Designing a minibinder against Rhodococcus jostii acylphosphatase

Our target is acylphosphatase from Rhodococcus jostii, with this sequence: MERMTAWVHGFVQGVGFRWWTRARALELGLVGYAANQKDGRVLVIAEGPRDKLETLLTLLRSGDTPGAVDLVVEQWDSARGDLTGFVER

We start from this 68-residue minibinder: MSPLERARATEKAIPELSRKYYERGGSSEELIKAAYDEVVRRFGSTDEEEKNAIYGLAAKAIRKLANQ

Predicted starting complex, target first:
Amino acid sequence: MERMTAWVHGFVQGVGFRWWTRARALELGLVGYAANQKDGRVLVIAEGPRDKLETLLTLLRSGDTPGAVDLVVEQWDSARGDLTGFVER
Amino acid sequence: MSPLERARATEKAIPELSRKYYERGGSSEELIKAAYDEVVRRFGSTDEEEKNAIYGLAAKAIRKLANQ
């Protein structure tokens, strides 16, 4: 079980992006959240199996998201195990 | 209904509703709103982000129908 921290840049606030990300994360069985940042980015925190996290990362970069993703910067850590469900923040 | 079940049902319903309302005629804006209102009727009220997603999905579905 790993943790992905992804910083998503682009036209990603106010366009349904967090809802879409949550739907994909729920389908993948991931826990975590997607949160609007004051600087216009969306922070995605997800925990689960590495292969599912990499699938989510690929989906975020796929061009299929609402809005327009310009760049995703990711970090990898061990899962903390303190998250339940996947929510929008 | 689980959050996953709600998300799947909402995404499935939007193309069906868009097709139904597209066949009735009207402006794209009217058709998108009608689809959104029916989603709310079936699955309950939305927050702003879910509304934005539904509007985007409905607009996409209507553009696809218009291009056939």

All the structures and binding effects described here are computed predictions, not experimental measurements.

We begin with A7W/N52S/A53T in the binder, a variant that underperforms the starting design in silico by a wide margin. It yields no reliable bound arrangement, so we can reason only from the original contacts. The binder's A7, in helix 1, rests against target A23. In helix 3, its A53 rests against target W19, and its N52 hydrogen bonds to the backbone of target G14. Enlarging closely fitted alanines may crowd the interface, but we cannot single out a substitution. The starting design remains our baseline, the best design so far and the one we build on.

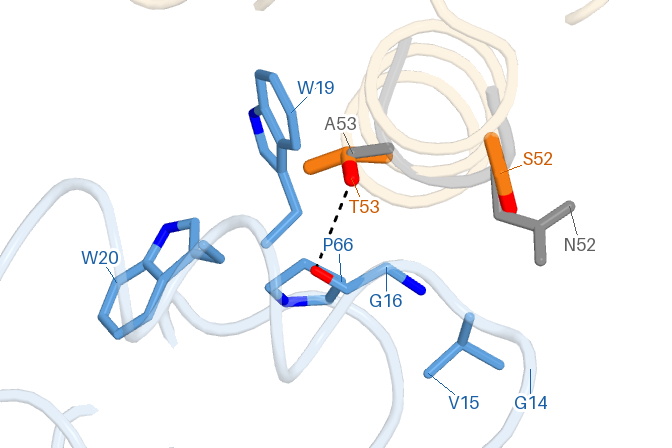
Binder substitutions A53T and N52S near target G14, V15 and W19, with old side chains in gray, new ones in orange and target residues in blue. In every panel, a dashed line is a polar contact in that particular model; only those that persist from model to model count as bonds in the text.

Next comes E50W/N52Y, which leaves predicted binding about the same. At binder position 50, tryptophan still touches target W19 but lacks the glutamate's hydrogen bond to it. At position 52, tyrosine stays against target G14 and V15 but gives up the backbone hydrogen bond. Either those bonds are worth little or the larger rings make up for them. We keep the baseline.

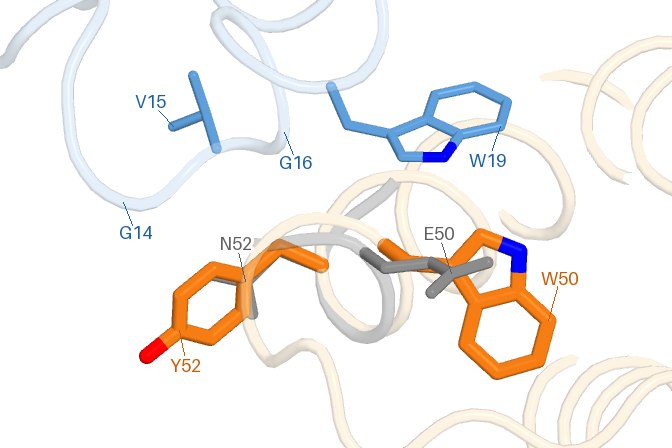
Binder substitutions N52Y and E50W with target G14, V15, G16 and W19.

Now take E49D/G56W, both in helix 3. This variant is predicted to stabilize the complex greatly. The binder's E49 hydrogen bonds to the backbone of target G16, F17 and R18, where a loop runs into a helix, and forms a salt bridge with R18. The shorter aspartate keeps that bridge and bonds to the backbone of target G16, R18 and W19. A carboxylate suits such a place, since backbone amides at the start of a helix lack their usual partners.

At binder position 56, glycine makes no lasting contact, whereas tryptophan reaches target W20 and the loop residues D64, T65 and P66, plausibly burying more surface. Elsewhere, binder R8 gains a salt bridge to target E27, and binder A53 meets target G16. The two substitutions share the credit, and both enter the new baseline.

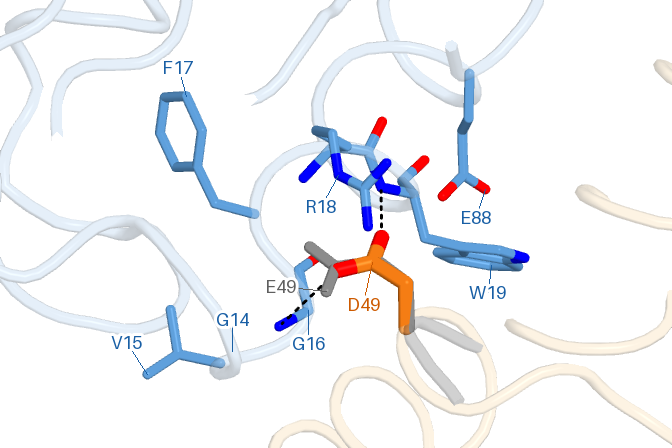
Binder substitution E49D with the target stretch from G14 to W19 and target E88.

On that background, P3E/T10I/A66K is predicted to improve binding. In helix 1, the binder's proline only grazes target R22 and L26, while the glutamate lies along R22 and pairs with its charge. Binder position 10 touches target W19 before and after, and isoleucine offers that ring a more hydrophobic surface than threonine does. Binder position 66 stays out of regular contact. The helix 1 substitutions seem the likelier contributors, though neither is isolated, and we carry all three forward.

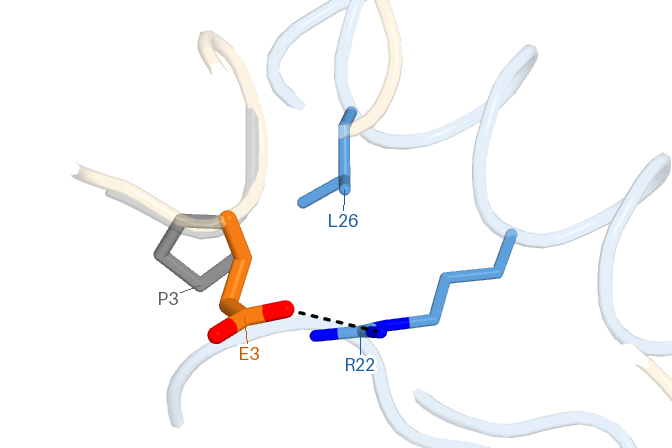
Binder substitution P3E with target R22 and L26.

What about D49Y/N52S? It is predicted to destabilize the complex severely. The binder's new tyrosine touches target R18 and hydrogen bonds to it, but the salt bridge and the bonds to the target backbone are gone. Serine at binder position 52 stays beside target V15 and loses the bond to G14. A reasonable inference is that a bulky, neutral ring cannot replace a carboxylate among those backbone amides, although the serine may contribute. Neither substitution is kept.

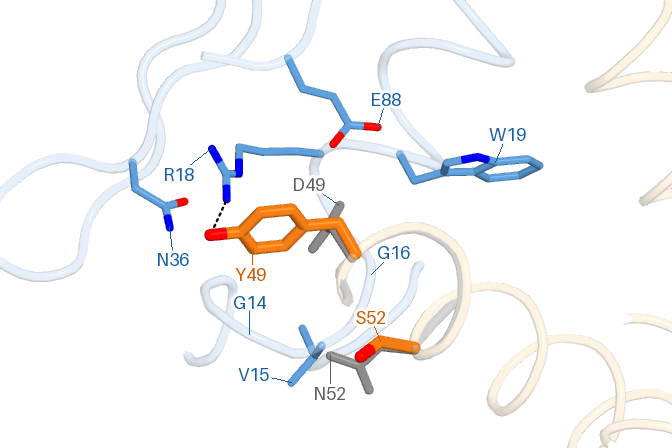
Binder substitutions D49Y and N52S with target residues including G14, V15, G16 and R18.

With R8H/D49H/E50L, the design underperforms the baseline heavily in silico. Binder H8 hydrogen bonds to target E27 where arginine makes a salt bridge, and binder L50 touches target W19 without the glutamate's hydrogen bond. Binder H49 finds hydrogen bonds to target R18 and E88, yet loses the aspartate's backbone bonds and salt bridge. The causes are mixed, but this variant and the previous one both suggest that other polar contacts from position 49 are a poor exchange for the carboxylate's. The baseline stands.

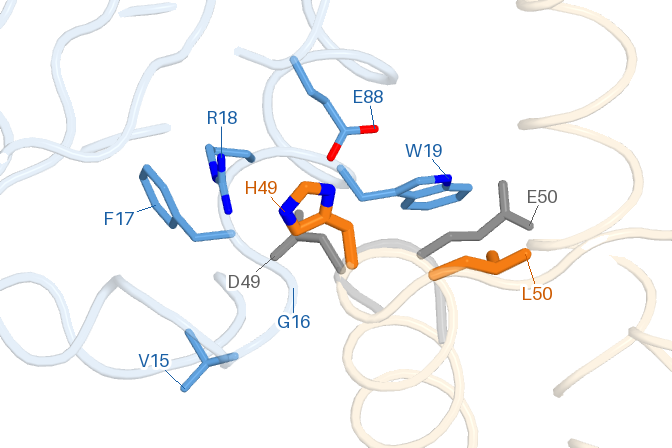
Binder substitutions D49H and E50L near target G16, R18, W19 and E88.

We turn to E3A/D49E, which is predicted to leave the stability of the complex essentially unchanged. Alanine at binder position 3 loses the salt bridge to target R22. Glutamate at 49 returns to the original backbone bonds with target G16, F17 and R18 and keeps the bridge to R18, while binder L57 comes against target W19. Unless opposing effects cancel, either acid serves at 49 and the charge at 3 is dispensable. We stay with E3 and D49.

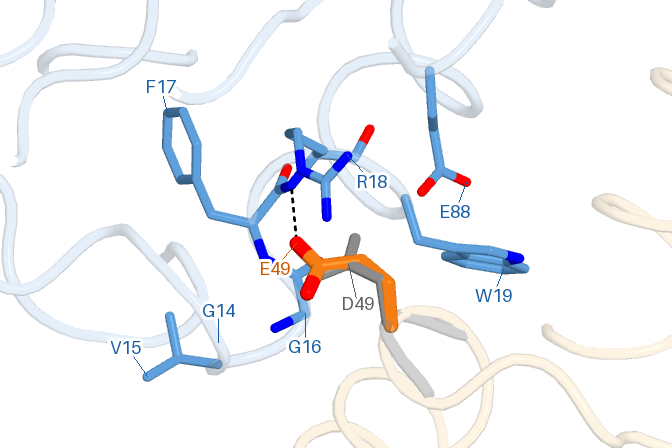
Binder substitution D49E near target G16, F17, R18, W19 and E88.

The variant E3Q/A7F/D47H performs on a par with the baseline in silico. Binder Q3 stays against target R22 without the charge pairing. Binder A7 now touches target W19 and A23, and phenylalanine extends that reach to R22 and L26. In a binder loop, histidine at 47 removes a negative charge near target E88. Against these apparent gains, binder D49 loses its salt bridge to target R18, so the effects may offset one another. Nothing is carried forward, but notice that position 7 can accommodate a ring. Bulk there is not a sufficient explanation for our first variant.

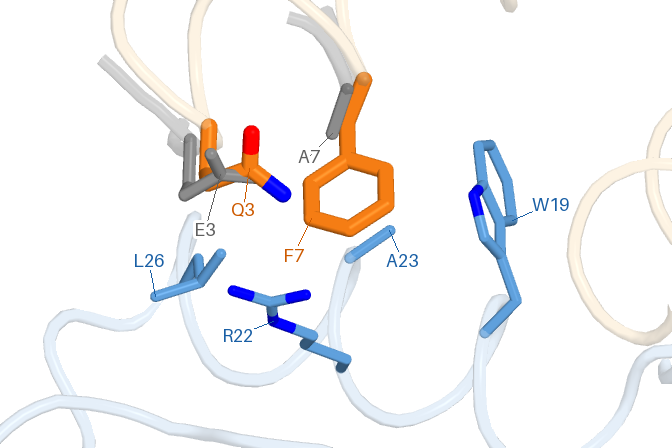
Binder substitutions A7F and E3Q with target W19, R22, A23 and L26.

Consider D49F/W56Q, which is predicted to impair binding drastically. No dependable complex emerges, so there are no new contacts to inspect. We know what is removed: the binder carboxylate that engages the target backbone and R18, and the binder ring that lies against target W20 and the D64 to P66 loop. Phenylalanine's side chain cannot make the aspartate's hydrogen bonds, and glutamine offers much less hydrophobic surface than tryptophan. Both sites probably suffer, and we retain the baseline.

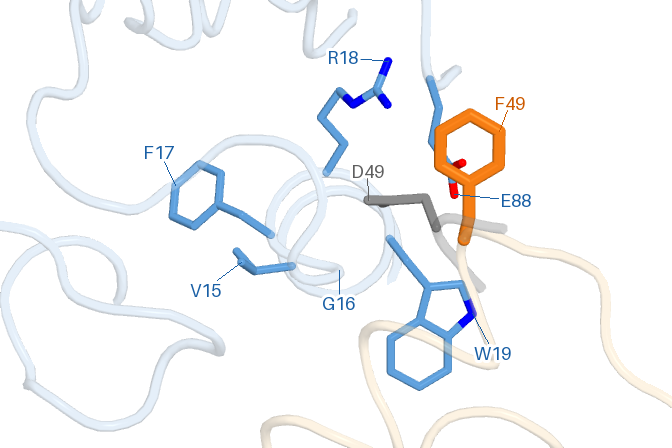
Binder substitution D49F near target G16, F17, R18 and W19.

Then we have N52A/Y55F, which slightly outperforms the baseline in silico. Binder A52 keeps the contact with target V15 and gives up the hydrogen bond to the G14 backbone. Binder position 55 has no persistent contact as either residue. The contacts do not explain the gain, though alanine's preference for helices could help. Together with the earlier tyrosine at 52, this suggests that the bond to target G14 is optional, and it points to D49Y as the main liability in D49Y/N52S. Both A52 and F55 join the baseline.

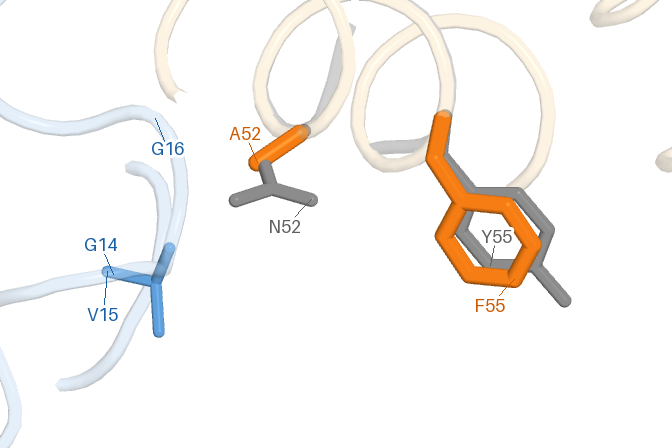
Binder substitutions N52A and Y55F with target G14, V15 and G16.

Moving to helix 1, L4H/E11A is predicted to destabilize the complex substantially. The binder's L4 lies against target L26 and E27, and histidine keeps only L26. The binder's E11 touches target W19 and forms a salt bridge with R24, and alanine does neither. Neighbours are affected too: binder E3 loses its bridge to target R22, and binder A7 parts from target A23. The helix appears less well seated, though we cannot say which substitution matters more. We keep L4 and E11.

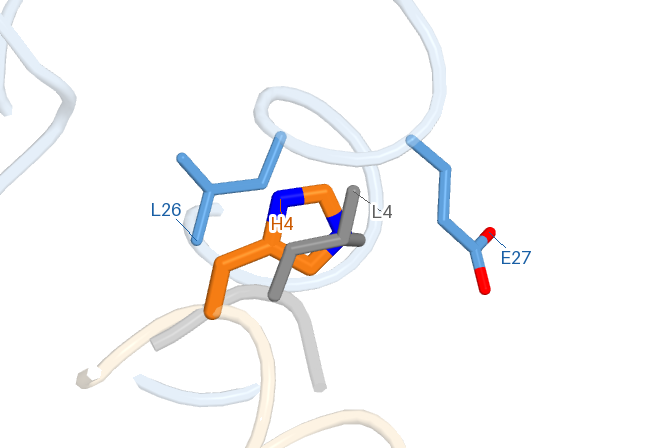
Binder substitution L4H with target L26 and E27.

For A13L/K20E/E23K, also in helix 1, predicted binding hardly moves. None of these binder positions engages the target consistently, before or after. Binder L57 picks up target W19, and binder D49 loses its bond to the backbone of target R18, with no evident net effect. Positions away from the interface seem tolerant, even of this pair of charge reversals. The baseline is unchanged.

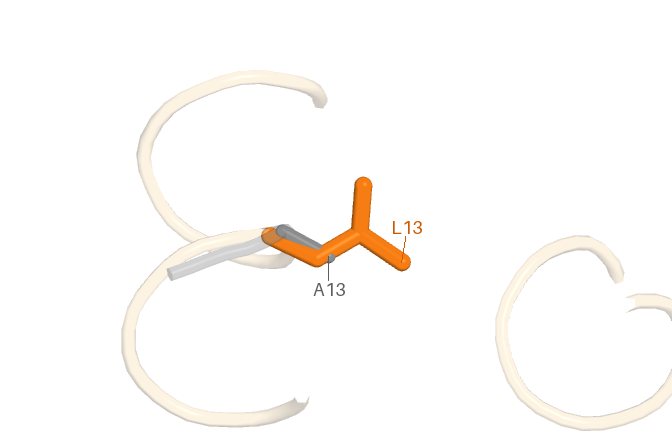
Binder substitution A13L, with no target residue near enough to be drawn.

Now look at E3A/W56A, which is predicted to impair binding slightly. Binder A3 again loses the bridge to target R22. Binder A56 keeps target P66 but no longer reaches W20, D64 or T65, and binder D49 loses its bonds to the backbone of target G16 and R18. The penalty is surprisingly small, perhaps because binder K60 gains a hydrogen bond to the backbone of target D64. Since E3A appears earlier in a neutral variant, the missing ring is the likelier cost. Still, so mild a loss warns us against crediting tryptophan alone for the large gain from E49D/G56W. We keep the baseline.

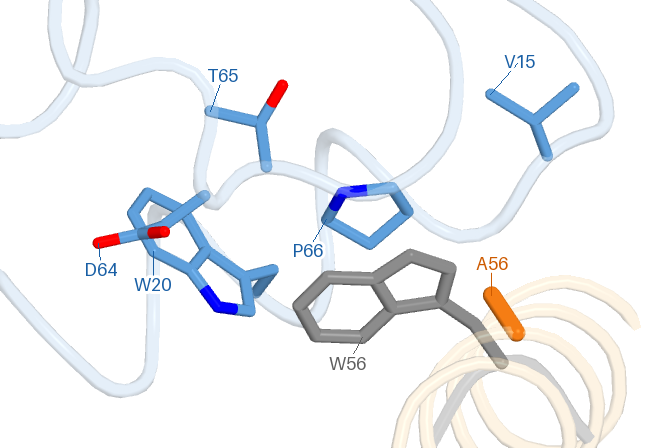
Binder substitution W56A with target V15, W20, D64, T65 and P66.

The pair A53N/W56F underperforms sharply in silico. The binder's A53 sits against target G16 and W19, and asparagine keeps both contacts while adding a hydrogen bond to the G16 backbone. Binder F56 holds target T65 and P66 but loses W20 and D64, and the baseline's salt bridge from binder K60 to target D64 disappears. Because even alanine at 56 accompanies only a slight loss, suspicion falls on position 53, where a larger, polar side chain may be costly to bury despite its hydrogen bond. That would fit A53T in our first variant, though neither case isolates the position. This pair is set aside.

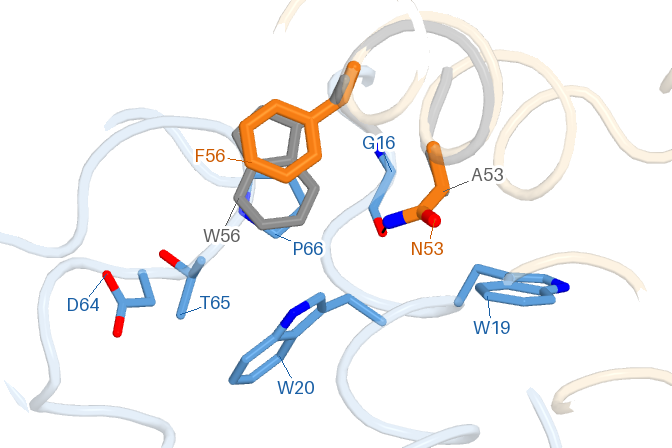
Binder substitutions W56F and A53N with target G16, W19, W20, D64, T65 and P66.

With R8K/I10D, binding is predicted to be strongly impaired. Lysine preserves the charge at binder position 8, yet loses the arginine's contact and salt bridge with target E27, possibly because it is shorter and lacks the broad guanidinium group. Binder D10 still touches target W19, but puts a charge where isoleucine offers a hydrophobic surface, which probably carries a desolvation cost. Binder A7 also parts from target W19, binder A53 from target G16, and binder W56 from target D64. Either substitution could be responsible, and neither is retained.

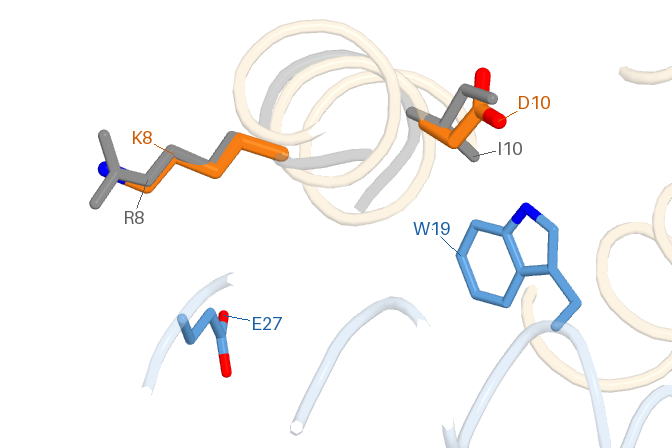
Binder substitutions I10D and R8K with target W19 and E27.

The best design overall therefore carries P3E/T10I/E49D/N52A/Y55F/G56W/A66K. It far outperforms the starting design in silico, and its interface is predicted with confidence. Here is its sequence: MSELERARAIEKAIPELSRKYYERGGSSEELIKAAYDEVVRRFGSTDEDEKAAIFWLAAKAIRKLKNQ

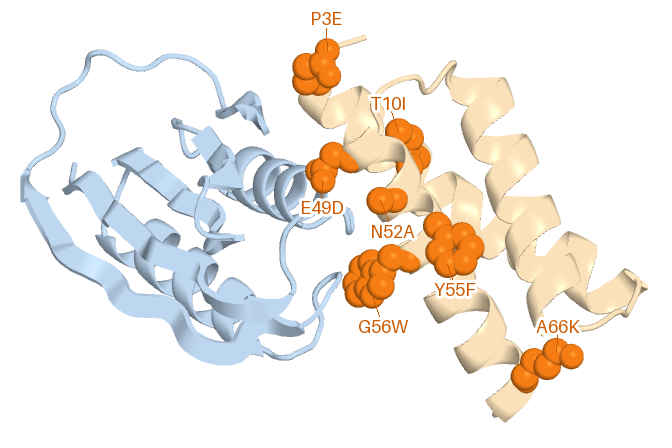
The whole final complex, with the target in pale blue, the binder in pale orange and side chains that differ from the start as orange spheres.

So what does this target want from a binder? Every variant changes several residues, so our assignments remain inferences. In binder helix 3, the predictions favor aspartate or glutamate at 49, facing the target backbone from G16 to W19 and the charge of R18. They favor a small alanine at 53, against target G16 and W19, and tryptophan at 56, spanning target W20 and the D64 to P66 loop, with binder K60 pairing with target D64. Alanine suffices at binder position 52.

In binder helix 1, they favor leucine at 4 against target L26, isoleucine at 10 against target W19, and complementary charges: arginine at 8 for target E27 and glutamate at 11 for target R24. Binder positions 3, 7 and 50 appear more flexible in what they accept. The predictions argue against aromatic residues at 49, larger polar residues at 53, an acid at 10, and giving up the salt bridges at 8 and 11.